A glutamine on an exposed helix sits amid this binding site, with two alanines a turn further along and a strand and loop alongside. The target is a predicted Fe-Mo cluster-binding protein of the NifX family from Desulfuromusa, possibly one domain of it. The binder is an 81-residue helical minibinder.

Target sequence: MLIAIASKSGELVDQHFGQAEMFRIYDYKKDNPQQISAVSVNKFSDETPGHSFSEQRFSQVVAALQGCRAVAVSQIGEIPEQQLILSGIQPVKTQATIVEALKLAHDSVCTGKCQGGSVPGGCPHQ

Starting binder: SLARRFYLFYKKVRRLFRRLIKKGYSSEAYDIIKEYYKIFYPHIKIIKYLIKSSSGKERKLFKRLYKLYKKLYKEFERFLQ

In silico complex, binder last:
Amino acid sequence: MLIAIASKSGELVDQHFGQAEMFRIYDYKKDNPQQISAVSVNKFSDETPGHSFSEQRFSQVVAALQGCRAVAVSQIGEIPEQQLILSGIQPVKTQATIVEALKLAHDSVCTGKCQGGSVPGGCPHQ
Amino acid sequence: SLARRFYLFYKKVRRLFRRLIKKGYSSEAYDIIKEYYKIFYPHIKIIKYLIKSSSGKERKLFKRLYKLYKKLYKEFERFLQ
């Protein structure tokens, strides 16, 4: 499972979705999650007064997150959060470590998609 | 499937690129292609990882995607110089 992490430090989820200039792309594995790439983006939210939600900037971020099932960020506004869900990317708000955030994001996706029975060792798409 | 997601994205970007170059050069077309160029390199790295981590039919699909993405990435480079 591919999961995007908004982290500048490389240790914590420490970036607001709108301020993130890079997302770290992880392949989640229970015992050994691996960062396999990082994608640079223009900030979704700039600080220009009077700016509304930009579909073009949001579209660029979604393109950068292509293949990801979830994205962990420290904060996110309601509109971008809803738009991520509509794009098939589960947003996760957390300020935890990357390792904890990856587990939280994986479990959030699995809870929404793992139906019909228990699977030994967790979700079918581990 | 993940391979299908990467393929549909590739097709979308390729169609966009072909439309932009048909209209001729503009600063807007240059900026749009430059943004996708920045995205494509990390995606090629992800696809390469997915080749190594997959097998059988899925691995063959990711190998085909790798070639498609690299070809389009080179076309972006020629456009951007």
């Amino acid at each position: 499972m591919l999961i995007a992490i908004a982290s500048k430090s490389g240790e914590l989820v420490d970036q607001h979705f709108g301020q993130a200039e890079m997302f770290r792309i992880y392949d989640y594995k229970k015992d050994n999650p691996q960062q396999i790439s990082a994608v640079s983006v223009n900030k979704f939210s700039d600080e220009t007064p009077g700016h509304s939600f930009s579909e073009q900037r949001f579209s660029q971020v979604v393109a950068a997150l292509q293949g990801c099932r979830a994205v962990a960020v420290s904060q996110i506004g309601e509109i971008p959060e809803q738009q991520l869900i509509l794009s098939g990317i589960q947003p996760v708000k957390t300020q935890a470590t990357i390792v904890e955030a990856l587990k939280l994001a994986h479990d959030s996706v699995c809870t929404g998609k793992c139906q019909g029975g228990s699977v030994p060792g967790g979700c079918p798409h581990q | 499937s993940l391979a299908r997601r990467f393929y549909l994205f590739y097709k979308k970007v390729r169609r966009l690129f072909r439309r932009l170059i048909k209209k001729g050069y503009s600063s807007e077309a240059y900026d749009i292609i430059k943004e996708y160029y920045k995205i494509f390199y990390p995606h090629i790295k992800i696809i390469k990882y997915l080749i190594k981590s997959s097998s059988g039919k899925e691995r063959k699909l990711f190998k085909r995607l790798y070639k498609l993405y690299k070809k389009l990435y080179k076309e972006f480079e020629r456009f951007l110089q």

That glutamine is target Gln60. None of these binders has been made or assayed; all structures and binding effects are computed. Each mutant is built from the current lead, initially the starting binder, and compared with it.

## Mutant 1: positions 9 and 42

We change Phe9 to Thr and Pro42 to Ala. The phenylalanine rests against target Ala63 and Gln66. The proline touches target Ala38 and Val39, and its backbone hydrogen-bonds to target Ser37.

What the pair is predicted to do to binding is strengthen it, so this becomes the current lead. Thr9 keeps the Ala63 contact and hydrogen-bonds to Gln66, while Ala42 retains Ser37 and Val39. Binder Glu35 also gains a bond to the backbone of target Asn42. The added polar contacts may help, but neither change can be credited alone.

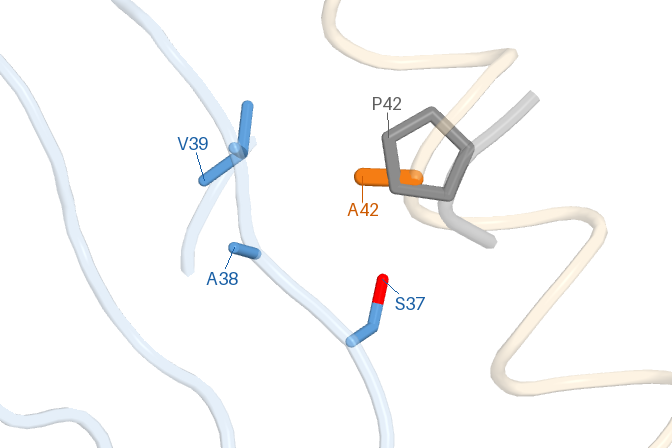
Pro42 to Ala beside target Ser37, Ala38 and Val39, with the old side chain gray, the new one orange and the target's residues blue. Each close-up shows one of several predicted models, with close polar atoms joined by dashes; the text follows the consensus of the predictions, so the two can differ.

## Mutant 2: position 35

Next comes Glu35 to Lys. The glutamate, on the binder's second helix, hydrogen-bonds to the side chain and backbone of target Asn42 and lies against target Gln60.

Put simply, the lysine is expected to make this binder stick less tightly. It touches both residues but bonds to neither. Lysine cannot accept hydrogen bonds, which this loop seems to reward.

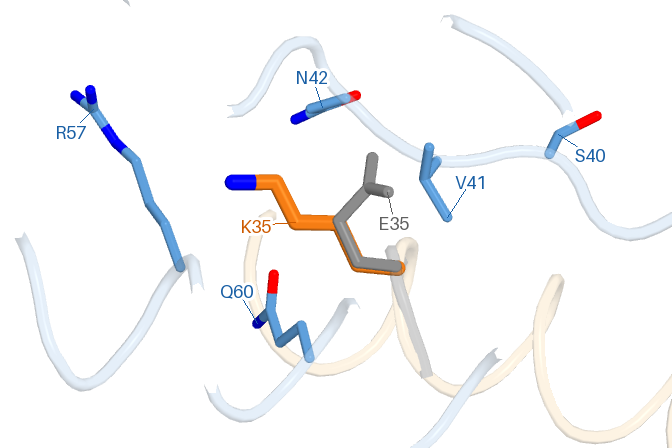
Glu35 to Lys, with target Ser40, Val41, Asn42, Arg57 and Gln60.

## Mutant 3: positions 36 and 45

Here we make Tyr36 to Phe and Lys45 to Val. The tyrosine leans on target Gln60, and the lysine only grazes target Ile36 and Ser37.

The modelled complex is weaker than the current lead's. Phe36 still meets Gln60 and Val45 settles against Ser37, while binder Thr9 leaves target Ala63. These small shifts do not clearly explain the loss.

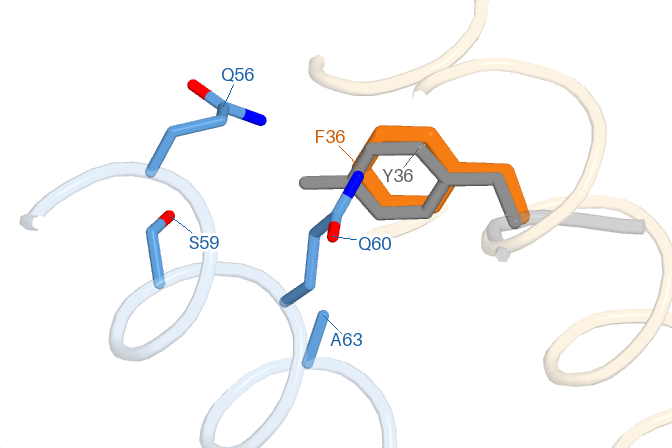
Tyr36 to Phe, with target Gln56, Ser59, Gln60 and Ala63.

## Mutant 4: positions 35 and 36

The changes are Glu35 to Met and Tyr36 to Met. Both original residues touch target Gln60, and the glutamate also bonds to target Asn42.

Against the target, this form is predicted to perform far worse than the current lead. Met35 touches target Val41, Asn42 and Gln60 without hydrogen bonds. Met36 makes no lasting contact, and binder Ile39 slips off Gln60. Losing polar anchoring and packing together probably accounts for the drop.

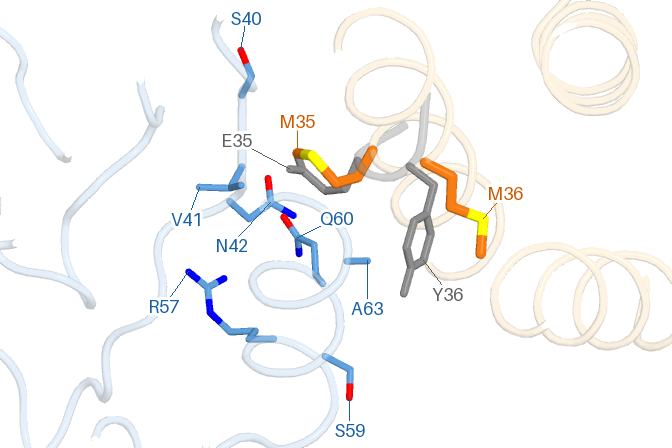
Glu35 to Met and Tyr36 to Met, with target residues including Asn42 and Gln60.

## Mutant 5: positions 38 and 42

Now we try Lys38 to Asn and Ala42 to His. The lysine brushes target Val39 through Asn42. The alanine sits against target Val39, its backbone bonded to target Ser37.

The computed effect is unfavorable for binding. Asn38 bonds to the backbone of target Ser40, and His42 to Ser37 and the backbone of target Ala38. However, binder His43 loses its bond to the backbone of target Ala64. Perhaps the larger residue at 42 displaces the helix.

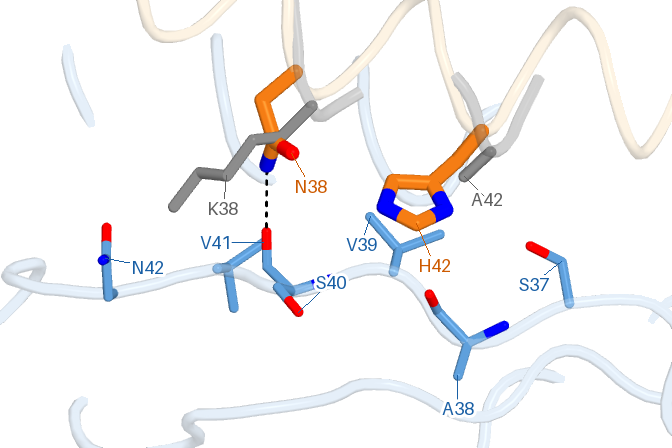
Ala42 to His and Lys38 to Asn, along target Ser37 through Asn42.

## Mutant 6: positions 6 and 16

On the first helix we make Phe6 to Tyr and Leu16 to Glu. The phenylalanine skims target Gln66 and Gly67, and the leucine has no consistent partner.

As a result, predicted affinity is gained, and both changes join the current lead. Tyr6 packs against those two residues and hydrogen-bonds to the Gln66 backbone, a plausible use of its new hydroxyl. Glu16 just reaches target Gln56. Binder Lys12 gains a bond to target Ser59 and binder Ile32 meets Gln56, although Thr9 loses its contacts. The credit cannot be divided.

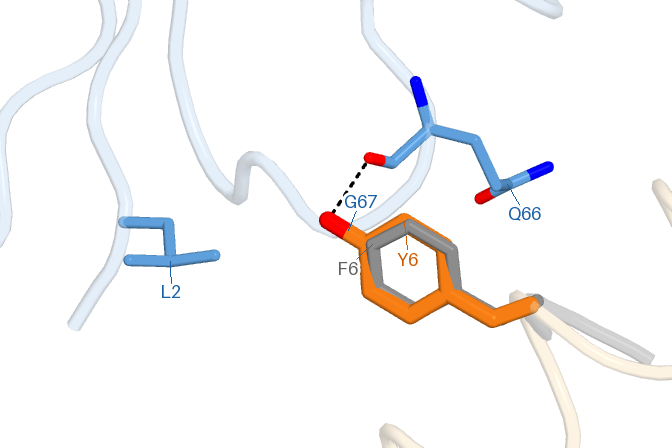
Phe6 to Tyr, with target Leu2, Gln66 and Gly67.

## Mutant 7: position 39

Consider Ile39 to Arg. The isoleucine nestles against target Gln60 and Ala64.

What arginine does to modelled binding is weaken it greatly. It touches target Ala63 and Ala64 but leaves Gln60, and binder Tyr6, Lys12 and Ile32 all lose contacts. Alanine side chains offer a charge nothing to pair with, so this patch probably suits a compact hydrophobic residue.

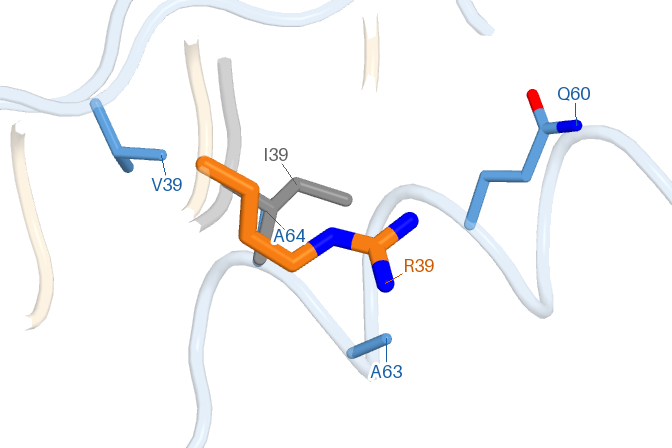
Ile39 to Arg, with target Val39, Gln60, Ala63 and Ala64.

## Mutant 8: position 38

We change Lys38 to Gly. In the current lead, the lysine lies on target Ser40 and hydrogen-bonds to target Asn42.

Put simply, the binder is predicted to hold less tightly. Gly38 makes only glancing contact with target Val39, and extra packing by binder Thr9 and Glu35 does not compensate. Besides removing the lysine's contacts, glycine may loosen the helix.

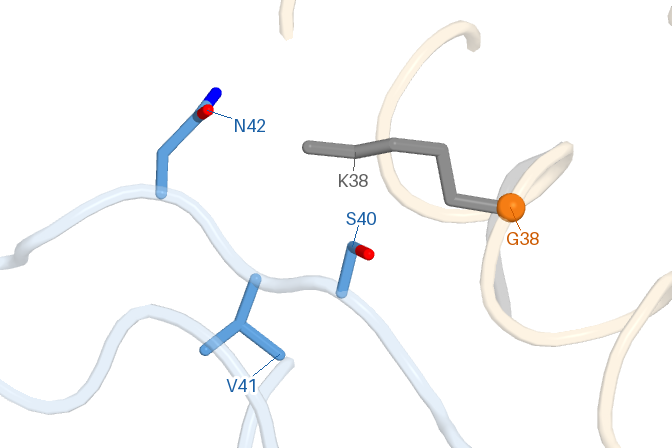
Lys38 to Gly, with target Ser40, Val41 and Asn42.

## Mutant 9: position 35

The change is Glu35 to Gln. The glutamate currently bonds to target Asn42 and touches target Gln60.

The complex is computed to be tighter than the current lead's, and this mutant takes its place. Gln35 hydrogen-bonds to the backbones of target Ser40 and Asn42 while packing against target Val41 and Gln60. An amide both donates and accepts hydrogen bonds, which likely matches this backbone better than a carboxylate of similar size.

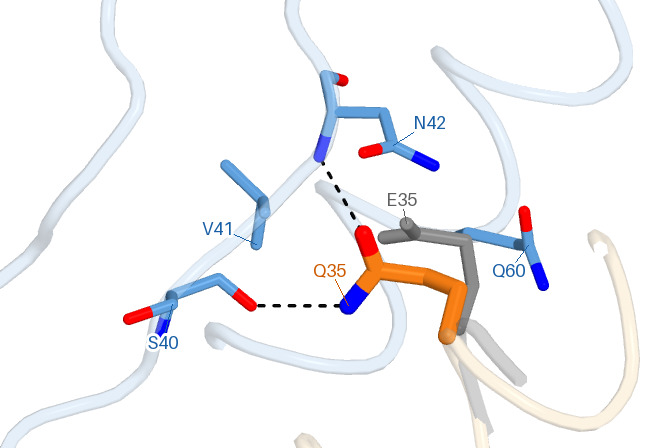
Glu35 to Gln, with target Ser40, Val41, Asn42 and Gln60.

## Mutant 10: position 43

Next is His43 to Asn. The histidine rests on target Ala64 and bonds to its backbone.

This form performs worse than the current lead in the prediction. Asn43 bonds to the backbone of target Ala63 instead. Binder Arg5 and Thr9 gain contacts, but Leu2, Tyr6 and Tyr49 lose some. The shorter side chain may shift how the whole binder sits.

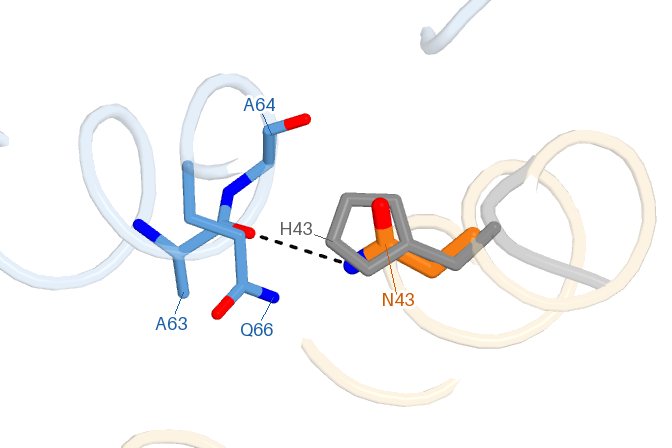
His43 to Asn, with target Ala63, Ala64 and Gln66.

## Mutant 11: positions 38 and 42

We make Lys38 to Ile and Ala42 to Tyr. The lysine now only brushes target Val39 and Ser40, while the alanine contacts target Ser37 and Val39.

The predicted effect is strongly unfavorable. Ile38 scarcely reaches Ser40. Tyr42 spreads across target Ala38, Val39 and Ser40, but the backbone bond to Ser37 disappears, as does binder Gln35's bond to target Asn42. As with histidine, a ring at 42 may be too bulky, though position 38 changes both times.

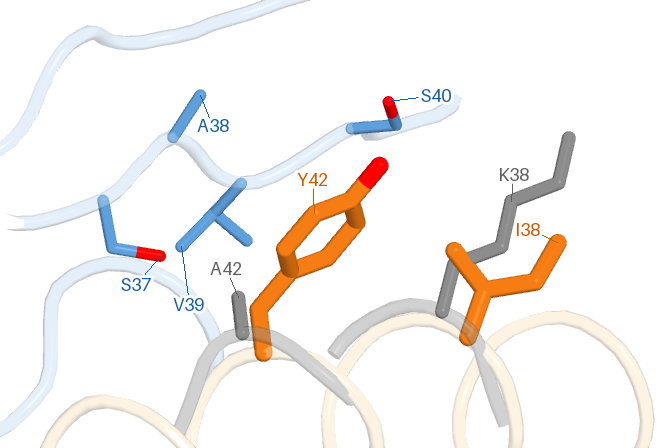
Ala42 to Tyr and Lys38 to Ile, along target Ser37 through Ser40.

## Mutant 12: positions 16 and 43

This mutant combines Glu16 to Leu with His43 to Asn. The glutamate now hydrogen-bonds to target Gln56, and the histidine to the backbone of target Ala64.

Affinity is expected to fall as a result. Leu16 finds no stable partner, Asn43 again switches to target Ala63, and binder Lys12 releases target Ser59. Since Asn43 alone is already unfavorable, the leucine's share is uncertain.

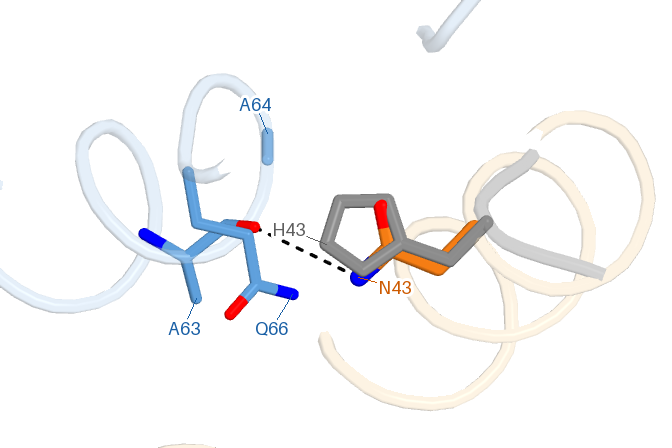
His43 to Asn in the double mutant, with target Ala63, Ala64 and Gln66.

## Mutant 13: position 35

Now take Gln35 to Tyr. The glutamine bonds to the backbones of target Ser40 and Asn42.

What tyrosine does to predicted binding is weaken it sharply. It packs on target Val41, Asn42 and Gln60 and bonds to the Gln60 backbone, but both original bonds vanish. Binder Ile32 also loses target Gln56 and Gln60. The ring apparently cannot replace the amide and may crowd the helix.

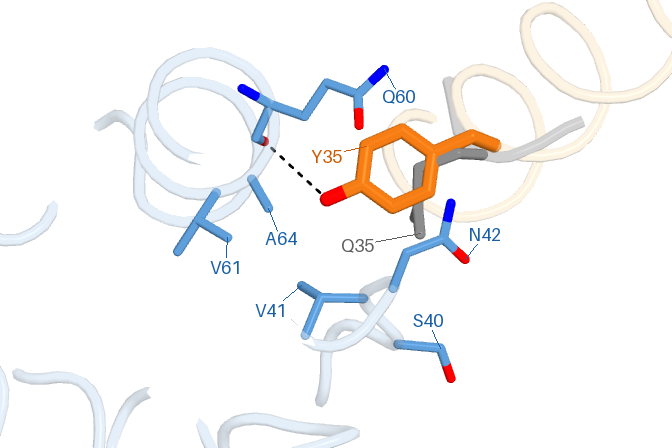
Gln35 to Tyr, with target Ser40, Val41, Asn42, Gln60, Val61 and Ala64.

## Mutant 14: positions 35 and 49

We pair Gln35 to Tyr with Tyr49 to Ile. The glutamine holds the target backbone at Ser40 and Asn42. The tyrosine hydrogen-bonds to target Asp27 and Lys29 and lies against target Ile36.

Put simply, this binder is predicted to stick far less tightly. Its placement is too uncertain to describe contacts. Tyr35 alone is very costly, so we cannot isolate the effect of Ile49.

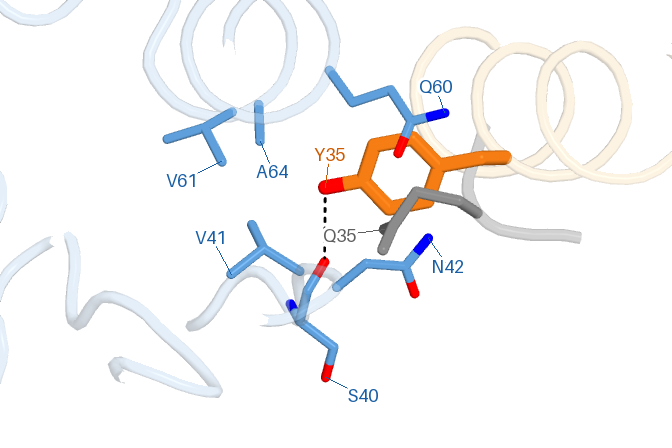
Gln35 to Tyr in the double mutant, with target residues including Ser40, Asn42 and Gln60.

## Mutant 15: positions 39 and 49

The changes are Ile39 to Gly and Tyr49 to Val. The isoleucine covers target Gln60 and Ala64, and the tyrosine reaches target Asp27, Lys29 and Ile36.

The modelled complex is much weaker than the current lead's, and no reliable binding arrangement emerges. Shrinking both side chains presumably removes support at two separate patches.

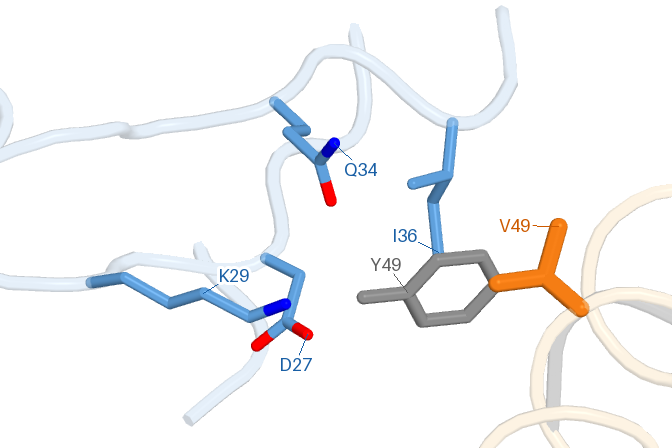
Tyr49 to Val, laid onto the earlier design's pose, with target Asp27, Lys29, Gln34 and Ile36.

## Mutant 16: positions 38 and 49

We make Lys38 to Gln and Tyr49 to Phe. The lysine grazes target Val39 and Ser40, and the tyrosine bonds to target Asp27 and Lys29.

Against the target, this form is expected to do worse than the current lead. Gln38 touches as lightly as lysine. Phe49 keeps the packing against target Asp27 and Ile36 but loses both hydrogen bonds, and binder His43 loses its packing on target Ala64. The missing hydroxyl is a likely cause, though it is not tested alone.

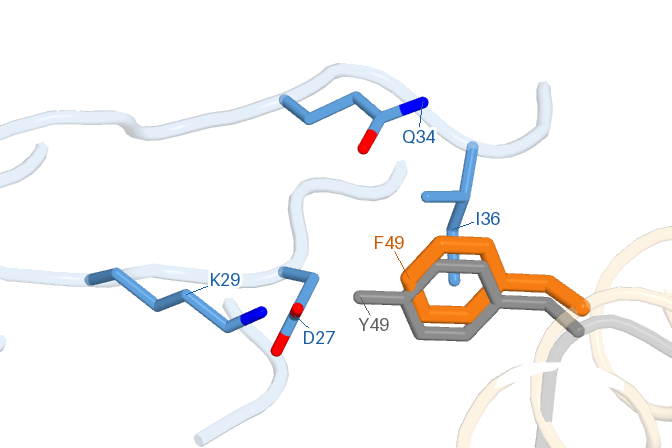
Tyr49 to Phe, with target Asp27, Lys29, Gln34 and Ile36.

## The resulting design

The best design is mutant 9, carrying Phe6 to Tyr, Phe9 to Thr, Leu16 to Glu, Glu35 to Gln and Pro42 to Ala. It is predicted to bind far better than the starting binder, with a confidently modelled interface.

Final binder: SLARRYYLTYKKVRREFRRLIKKGYSSEAYDIIKQYYKIFYAHIKIIKYLIKSSSGKERKLFKRLYKLYKKLYKEFERFLQ

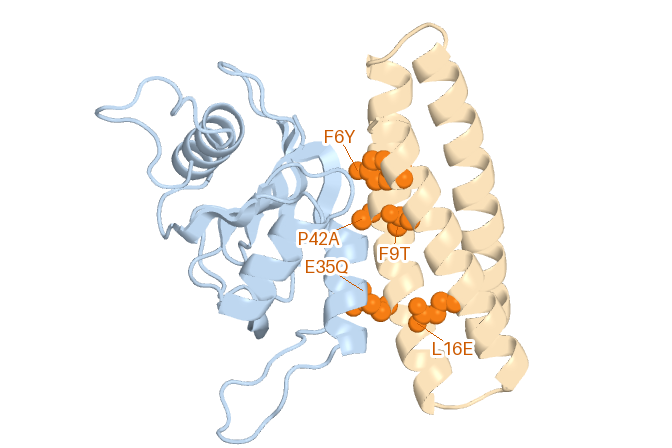
The whole final complex, with the target pale blue, the binder pale orange and the side chains that differ from the start as orange spheres.

## What this target wants

The predictions favor a second helix that pairs close packing with hydrogen bonds to the target's backbone. Single changes give the clearest evidence: an amide at binder position 35 for target Ser40 and Asn42, hydrophobic isoleucine at 39 against target Gln60 and Ala64, and histidine at 43 for Ala64.

Combined changes suggest keeping position 42 small beside the target strand, Tyr36 against Gln60, and Tyr49 with its hydroxyl near target Asp27 and Lys29. Binder Ile46, never varied, packs on target Ile25, Ile36 and Ser37. On the first helix, the favored design uses polar groups at 6, 12 and 16 to reach target Gln66, Ser59 and Gln56.

The predictions argue against lysine or tyrosine at 35, arginine at 39, glycine at 38, asparagine at 43 and, less certainly, rings at 42. Added contacts are seldom favored when they cost an existing hydrogen bond to the target's backbone.